Engineer: The target is a YbaK/aminoacyl-tRNA synthetase-associated domain-containing protein from a Micrarchaeota archaeon: MNEFEKKLADFISDNGINAEHLIFETSCHTVEEACASCGATPEDFVKNVSVVNKKTGEFMVAIVPGEKKLDWKKLYVLVGSRDLRMATSEEVLEKTGFPAGGTPSFGYAARFFIDNGVFEKKLVYSGGGSTFALTRVSTDEILRANQGTKADLAKD

The starting binder is a nanobody: QVQLQESGGGLVQAGGSLRLSCAASERTLSAYKMGWFRQAPGREREFLAQIRWLSGKTYYAESVKDRTTISRDNAKNTVYLEMNNLNADDTGIYFCAAGLQYPRDPGVGFDYWGQGTQVTVSS

Folding the sequences together gives this model.
Amino acid sequence: MNEFEKKLADFISDNGINAEHLIFETSCHTVEEACASCGATPEDFVKNVSVVNKKTGEFMVAIVPGEKKLDWKKLYVLVGSRDLRMATSEEVLEKTGFPAGGTPSFGYAARFFIDNGVFEKKLVYSGGGSTFALTRVSTDEILRANQGTKADLAKD
Amino acid sequence: QVQLQESGGGLVQAGGSLRLSCAASERTLSAYKMGWFRQAPGREREFLAQIRWLSGKTYYAESVKDRTTISRDNAKNTVYLEMNNLNADDTGIYFCAAGLQYPRDPGVGFDYWGQGTQVTVSS
Repeated sequence: MNEFEKKLADFISDNGINAEHLIFETSCHTVEEACASCGATPEDFVKNVSVVNKKTGEFMVAIVPGEKKLDWKKLYVLVGSRDLRMATSEEVLEKTGFPAGGTPSFGYAARFFIDNGVFEKKLVYSGGGSTFALTRVSTDEILRANQGTKADLAKD
Repeated sequence: QVQLQESGGGLVQAGGSLRLSCAASERTLSAYKMGWFRQAPGREREFLAQIRWLSGKTYYAESVKDRTTISRDNAKNTVYLEMNNLNADDTGIYFCAAGLQYPRDPGVGFDYWGQGTQVTVSS
């Protein structure tokens, strides 16, 4: 277990989060690779899209179903700003403490938004702290753990 | 990033109690721990207590654990310190602090600090 995986495992344990932490020998960097590693489909996943406000530096994470894409226009309206962009891999590591492609849905400081469609599933896979790890967790537990805002964020 | 504002300090009689509050500006504190420290004149800053925001799990310095309580109100983004049976050695500036929950060691990793509030214990 590398340092990022251990950090997330400790957060799960210390905060009583009801999540399964899964560590694989094969890469889970992409949804396709993660599906191969755990035998699931993209519909069973969420994606944690990291976003930065260019003017204020505010760090946000938009959580959308794995088979969907973030609708940037909906996010601009929700946040009330057009100054939003995708975070770089370096910014993801700096702001979350986890590498891009392994970012979990909780365990770091961010303003979280969760697409309403995520809750059409009871149980999902999310990032597990590294590109070799996943978390298996209920959508209600994600909301409890990250204290995010439910919103309409996915492209139709 | 996190802004902290202490209140509730002042003059307290020996044998009495203090009750301090600290409001945090952050929108969500789920990844944070909050803590209280104090500094008496001419002494080093002393860790008193901390709480993990999400779980509510607490840790206390051994020297004060029998008379000290840390708690939080999730709706108000506020952490509290209560300490009973005060004596002159409890006089000092009390600081609210916040940091991420990693590393796990108690009393370390606090990156954000309030300005502090004076507590003076009279005989």

How does it sit?

Analyst: The structures and outcomes here are computed, not measured, and real binding may differ. Numbering runs sequentially along each chain, without an antibody scheme.

CDR2 and CDR3 meet a helix near the target's N-terminus. Binder Arg52 forms a salt bridge with its Asp14, and binder Arg104 pairs with Asp10 and Asp14, though close to the like-charged Lys6. Binder Ser55, Gln101 and Tyr102 also touch this helix, while Leu54 nestles among target Phe11, Asn15, Ile17 and Ala145. In CDR1, Ser30 hydrogen-bonds to the backbone of target Ala145, and Ala31 and Tyr32 rest on a target loop at Tyr108 and Ala109.

Engineer: What does Arg52→Leu + Leu100→Ala + Pro103→Ser do to the nanobody?

Analyst: Predicted affinity increases, and this mutant becomes the parent, the design to build on and compare against. Leu52 gives up the salt bridge but still lies against target Asp14. Ala100 only grazes the target, and Ser103 makes no lasting contact. Binder Ser55 gains hydrogen bonds to target Asn15, while Gln101 leaves target Phe11 and Asn15, and Tyr102 leaves target Lys7. The loops may settle more favorably, but no single replacement can be credited.

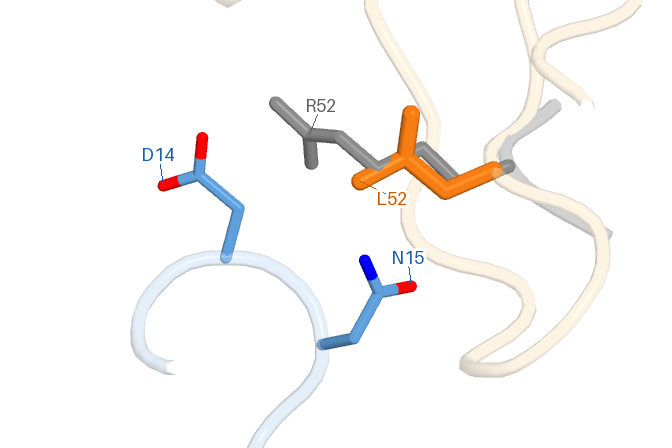
Arg52→Leu beside target Asp14 and Asn15, with the old side chain gray, the new one orange and target residues blue. These views use one predicted model apiece and draw its polar contacts as dashes; some don't hold up in repeat predictions, and the text doesn't count them.

Engineer: What about Ser30→Asp + Gln101→Leu + Tyr102→Phe?

Analyst: It is a far poorer predicted binder, with no reliable placement on the target. In the parent, Ser30 and Gln101 hydrogen-bond to the target backbone at Ala145 and Glu94. Tyr102 lies against target Asp10, Phe11 and Asp14, hydrogen-bonding to the last. Leucine and phenylalanine side chains cannot form such bonds, which may contribute.

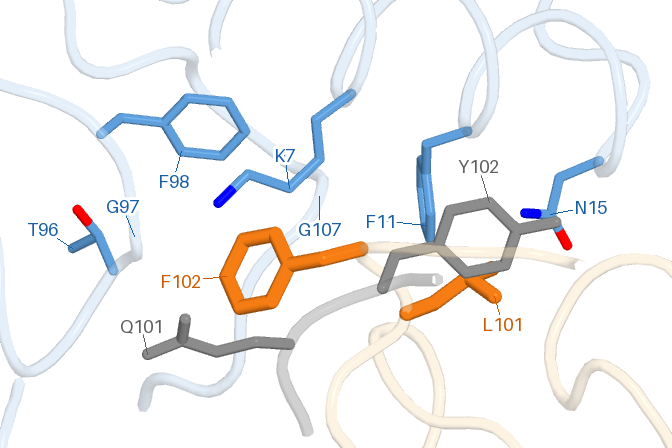
Tyr102→Phe + Gln101→Leu, overlaid on the parent's pose near target Lys7, Phe11 and Thr96.

Engineer: And Leu52→Tyr + Gln101→Pro?

Analyst: By the model, this mutant is much less likely to bind, and its position is uncertain. Tyrosine may be too bulky where Leu52 meets target Asp14. Proline restricts the backbone of CDR3 and lacks the amide that could bond to target Glu94.

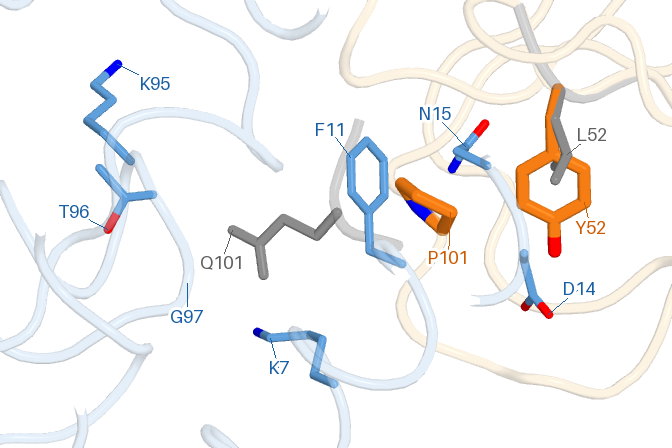
Gln101→Pro + Leu52→Tyr, overlaid on the parent's pose near target Asp14, Asn15 and Lys95.

Engineer: How does Ser30→Tyr + Arg104→Gln fare?

Analyst: Predicted affinity decreases sharply. Tyr30 reaches target Phe112 and Asn146, and its hydrogen bond goes to the backbone of target Ala110 instead of Ala145. Gln104 still touches target Asp10 and hydrogen-bonds to Asp14, but a neutral amide makes no salt bridges. The new aromatic contacts may not repay the lost charge pairing.

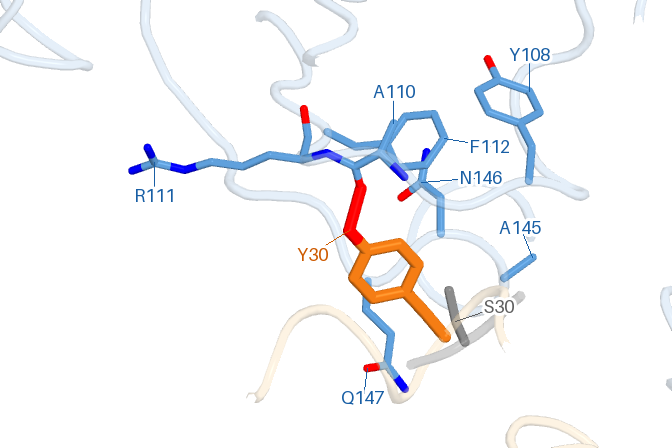
Ser30→Tyr among target Ala110, Phe112, Ala145 and Gln147.

Engineer: What happens with Leu52→Thr + Tyr102→His?

Analyst: The result is a much poorer predicted binder. Thr52 loses target Asp14 and merely brushes Asn15. His102 sits against target Lys7, away from the tyrosine's patch, and binder Ser55 loses its hydrogen bonds to target Asn15. The smaller side chains seem to fit this helix less well.

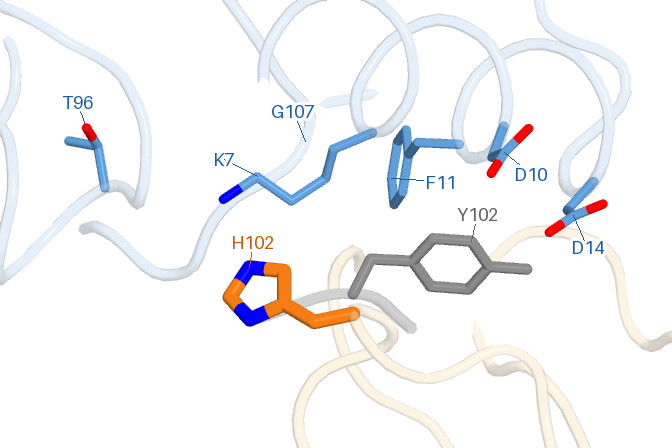
Tyr102→His with target Lys7, Asp10, Phe11 and Asp14.

Engineer: What about Tyr32→Trp + Gln101→Met?

Analyst: This is a better predicted binder and becomes the parent. Trp32 rests on target Ala109, as tyrosine does. Met101 trades the hydrogen bond to target Glu94 for contact along Lys95, Thr96 and Gly97. A flexible, nonpolar chain may suit that stretch, though the larger ring at 32 could also contribute.

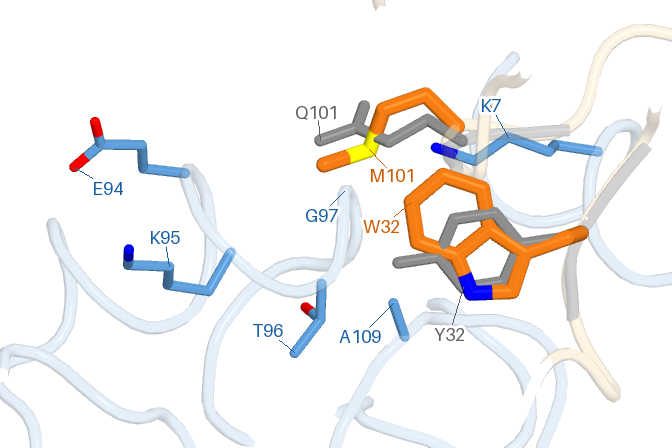
Gln101→Met + Tyr32→Trp with target Glu94 through Gly97 and Ala109.

Engineer: And Leu52→Pro + Ser55→Thr?

Analyst: Predicted affinity decreases steeply, and no dependable binding arrangement emerges. Proline could distort CDR2 where Leu52 meets target Asp14. Threonine keeps a hydroxyl, but its extra methyl may disturb the close fit of Ser55 against target Asn15.

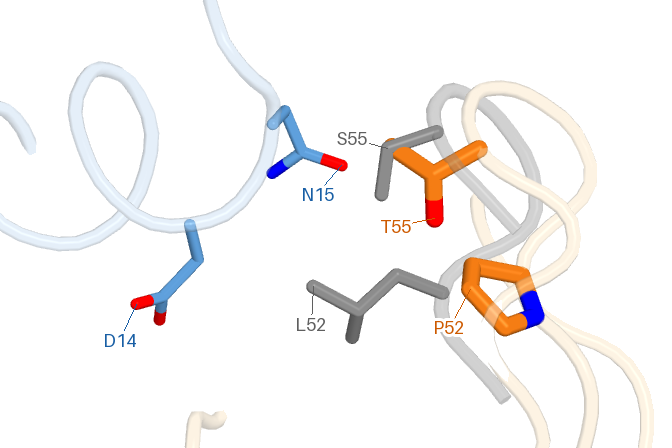
Ser55→Thr + Leu52→Pro beside target Asp14 and Asn15.

Engineer: What comes of Ser30→Asn + Trp32→Phe + Met101→Gln?

Analyst: Binding is far less likely, by the model. Asn30 only skims the surface, without serine's bond to target Ala145. Phe32 shifts from target Ala109 to Phe11, Gly107 and Tyr108, and Gln101 finds no stable partner. Both CDR1 and CDR3 lose footholds, so the cause could lie in either.

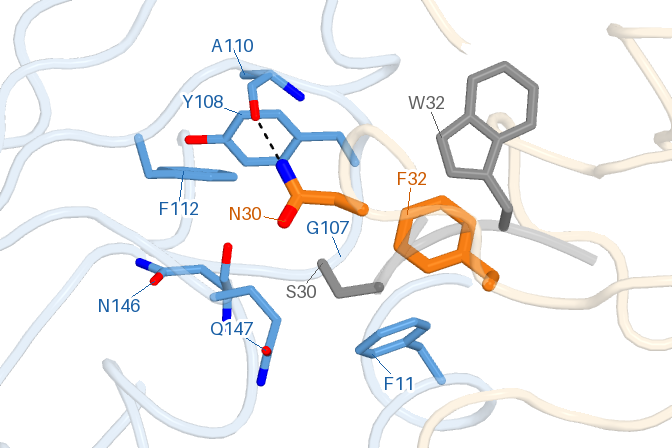
Ser30→Asn + Trp32→Phe near target Phe11, Tyr108 and Gln147.

Engineer: How about Leu54→Tyr + Tyr102→Val?

Analyst: It is a far poorer predicted binder that the model cannot place with confidence. Tyrosine may overfill leucine's niche by target Ile17 and Ala145. Valine has neither the ring that covers target Asp10 and Phe11 nor a hydroxyl for Asp14.

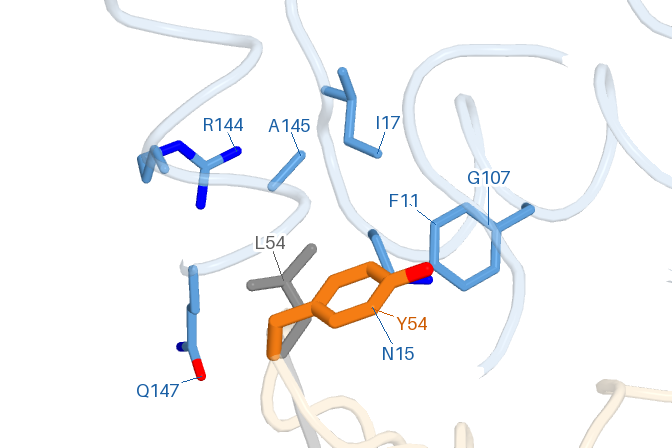
Leu54→Tyr, overlaid on the parent's pose among target Phe11, Asn15, Ile17 and Ala145.

Engineer: What does Ser30→Thr + Arg104→Lys do?

Analyst: Predicted affinity decreases greatly, although both replacements are conservative. Thr30 still touches target Gln147 but loses the bond to Ala145. Lys104 keeps the salt bridge to target Asp10 but not Asp14. Arginine's broad guanidinium group can span neighboring carboxylates, so shape may matter as well as charge.

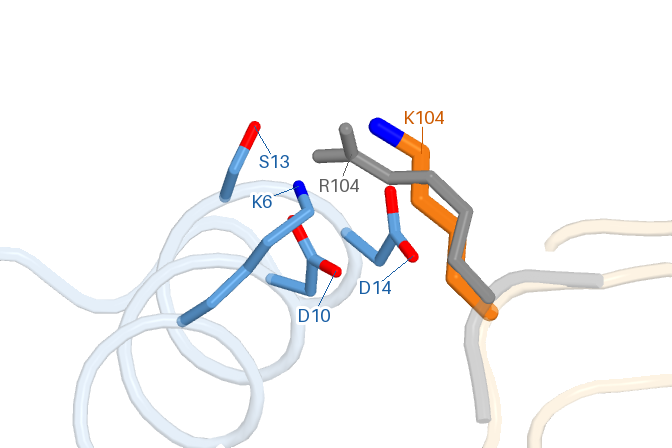
Arg104→Lys with target Lys6, Asp10, Ser13 and Asp14.

Engineer: And Ser55→Ile + Tyr102→Trp?

Analyst: The model finds this mutant much less likely to bind and leaves its contacts unresolved. Both replacements add bulk and remove a hydroxyl, at positions that hydrogen-bond to target Asn15 and Asp14. That plausibly suits this polar end of the helix badly.

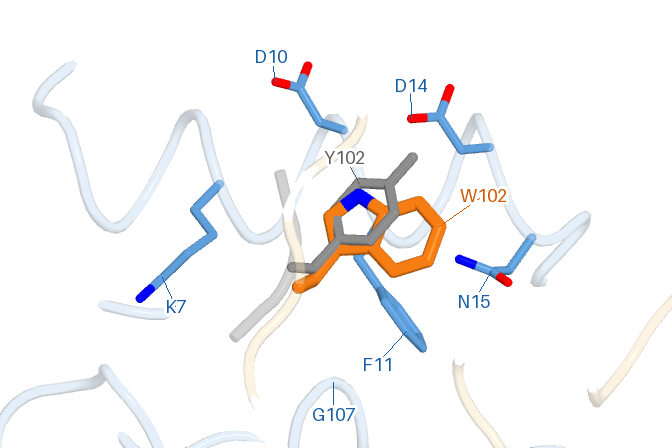
Tyr102→Trp near target Asp10, Phe11 and Asp14.

Engineer: How does Leu54→Ala + Arg104→Phe fare?

Analyst: There is a large decrease in predicted affinity, with no trustworthy pose. Alanine would leave leucine's niche by target Ile17 mostly empty, and phenylalanine offers no positive charge to target Asp10 and Asp14. Either loss might be enough.

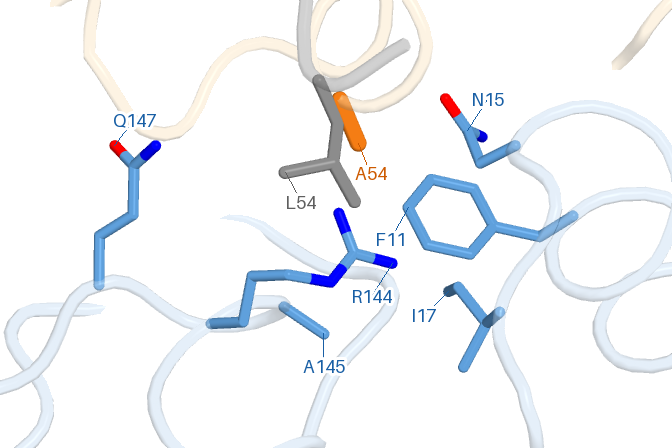
Leu54→Ala, overlaid on the parent's pose among target Phe11, Ile17 and Ala145.

Engineer: What about Leu54→Val + Ser55→Lys + Tyr102→Trp?

Analyst: This is a much poorer predicted binder, and its placement is too uncertain to read. Judging from the parent, valine shortens the reach toward target Ile17, lysine puts a long chain where serine fits against target Asn15, and tryptophan removes the hydroxyl near target Asp14.

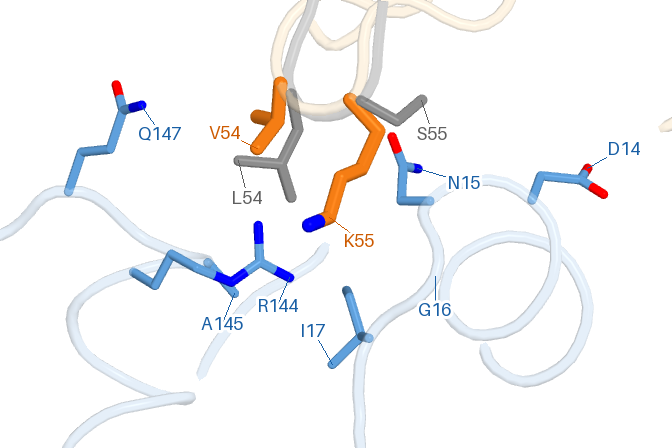
Leu54→Val + Ser55→Lys, overlaid on the parent's pose near target Asn15, Ile17 and Arg144.

Engineer: What happens with Ser55→Gln + Met101→His?

Analyst: Predicted affinity decreases markedly. His101 hydrogen-bonds to the target backbone at Glu94 and Lys95, but Gln55 touches target Asn15 without serine's hydrogen bonds. Binder Lys57 also loses a salt bridge to target Asp14, and Leu54 loses target Phe11. A loosened CDR2 may outweigh the new bonds in CDR3.

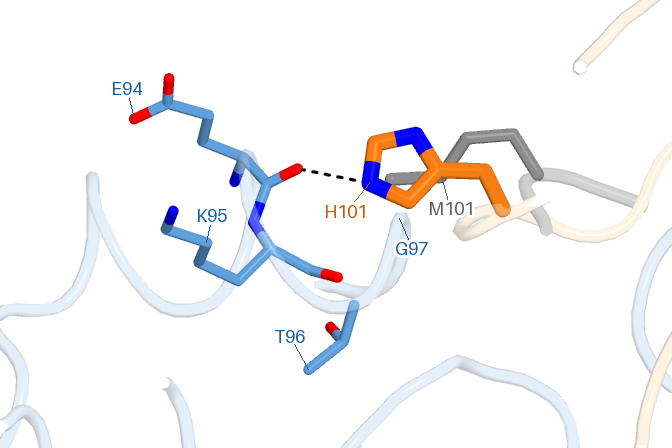
Met101→His beside target Glu94 through Gly97.

Engineer: And Trp32→Tyr + Met101→Asn?

Analyst: By the model, this mutant is more likely to bind, and it becomes the parent. Tyr32 stays on target Ala109, while Asn101 leaves the stretch around target Thr96 and hydrogen-bonds to Lys7. Binder Leu52 gains target Asn15, and Leu54 loses target Phe11, so that contact appears dispensable.

With Tyr32 restored, the design differs from the first mutant only by Gln101→Asn. That favors asparagine over glutamine here, perhaps because the shorter amide is better placed for target Lys7.

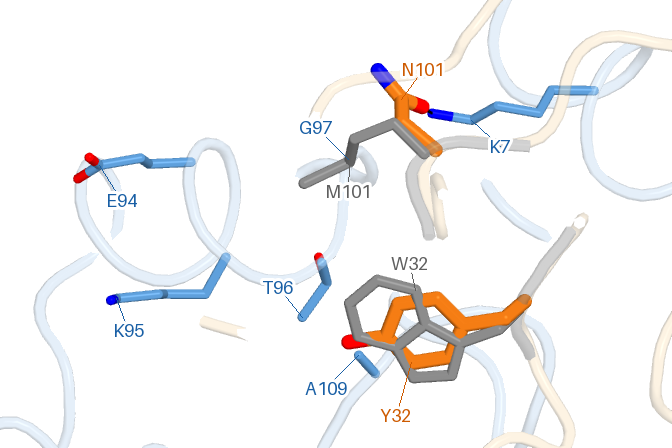
Met101→Asn + Trp32→Tyr with target Lys7, Thr96 and Ala109.

Engineer: What comes of Thr28→Glu + Leu52→Pro + Arg104→Ile?

Analyst: It is a far poorer predicted binder, with no settled position. Isoleucine cannot replace arginine's salt bridges to target Asp10 and Asp14, and proline may again distort CDR2. Glutamate adds charge where Thr28 meets target Gln147, but its effect cannot be separated.

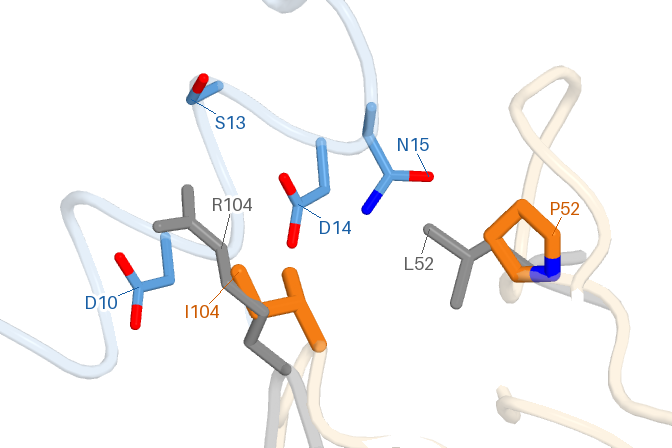
Arg104→Ile + Leu52→Pro, overlaid on the parent's pose near target Asp10, Asp14 and Asn15.

Engineer: How about Leu52→Thr + Leu54→Phe + Tyr102→Ile?

Analyst: Binding becomes much less likely, by the model, and no clear complex emerges. The parent's side chains together cover target Asp10, Phe11, Asp14, Asn15 and Ile17. Reshaping them all probably spoils that fit, even though two of the replacements are hydrophobic.

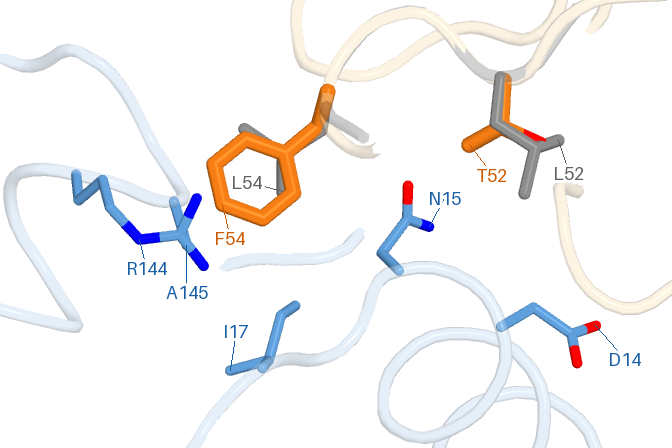
Leu54→Phe + Leu52→Thr, overlaid on the parent's pose near target Asp14, Asn15 and Ile17.

Engineer: What does Tyr32→Pro + Ala100→Val do?

Analyst: Predicted affinity decreases sharply. Pro32 moves from target Ala109 to Phe11 and Tyr108, while Val100 presses on target Ala109, which alanine only grazes. Binder Ser30 loses target Ala145 and Gln147 and bonds to the Ala110 backbone instead, and binder Ala31 loses target Tyr108. CDR1 seems to be pushed out of its seat.

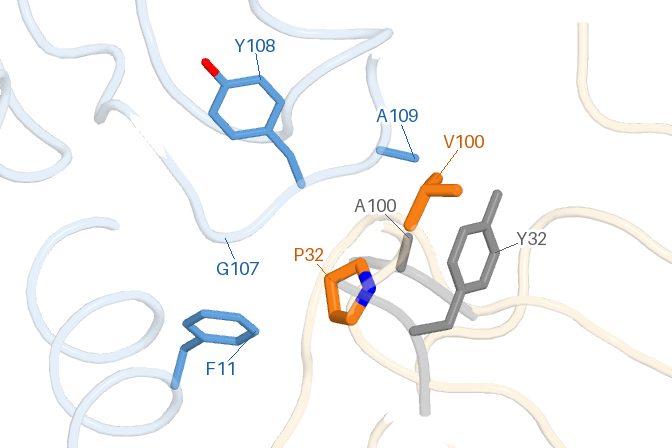
Ala100→Val + Tyr32→Pro with target Phe11, Gly107, Tyr108 and Ala109.

Engineer: Which design comes out best overall?

Analyst: The one carrying Arg52→Leu + Leu100→Ala + Gln101→Asn + Pro103→Ser. It is a far better predicted binder than the start, with a confidently modelled interface.

Its sequence is: QVQLQESGGGLVQAGGSLRLSCAASERTLSAYKMGWFRQAPGREREFLAQILWLSGKTYYAESVKDRTTISRDNAKNTVYLEMNNLNADDTGIYFCAAGANYSRDPGVGFDYWGQGTQVTVSS

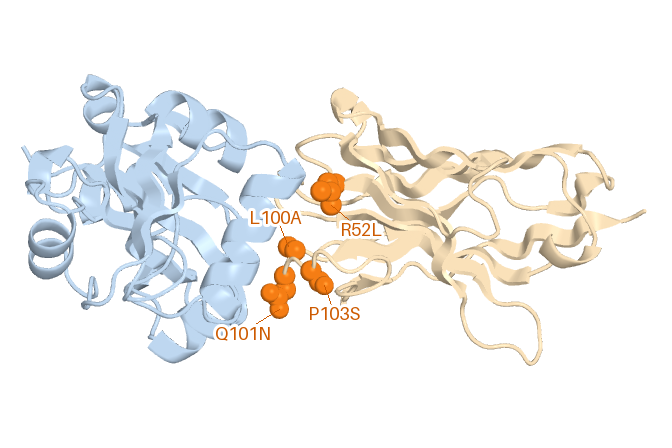
The final complex, with the target pale blue, the binder pale orange and side chains that differ from the start as orange spheres.

Engineer: So what does this target want from a binder?

Analyst: The predictions favor a close fit along its N-terminal helix. Target Asp10 and Asp14 take an arginine at binder position 104 and a tyrosine at 102, with binder Lys57 adding charge beside Asp14. Around target Asn15, they favor medium-sized nonpolar leucines at binder positions 52 and 54 and a small, hydrogen-bonding serine at 55. In CDR1, they favor Ser30 for the backbone of target Ala145, and tyrosine or tryptophan at 32 against target Ala109. Binder position 101 accepts different chemistries, with the best design using asparagine to reach target Lys7.

They disfavor mutants that put proline in these loops, enlarge binder Ser30 or Ser55, resize the CDR2 leucines, or replace Tyr102 or Arg104, even with close relatives. Those replacements all come in combinations, so each individual preference remains an inference.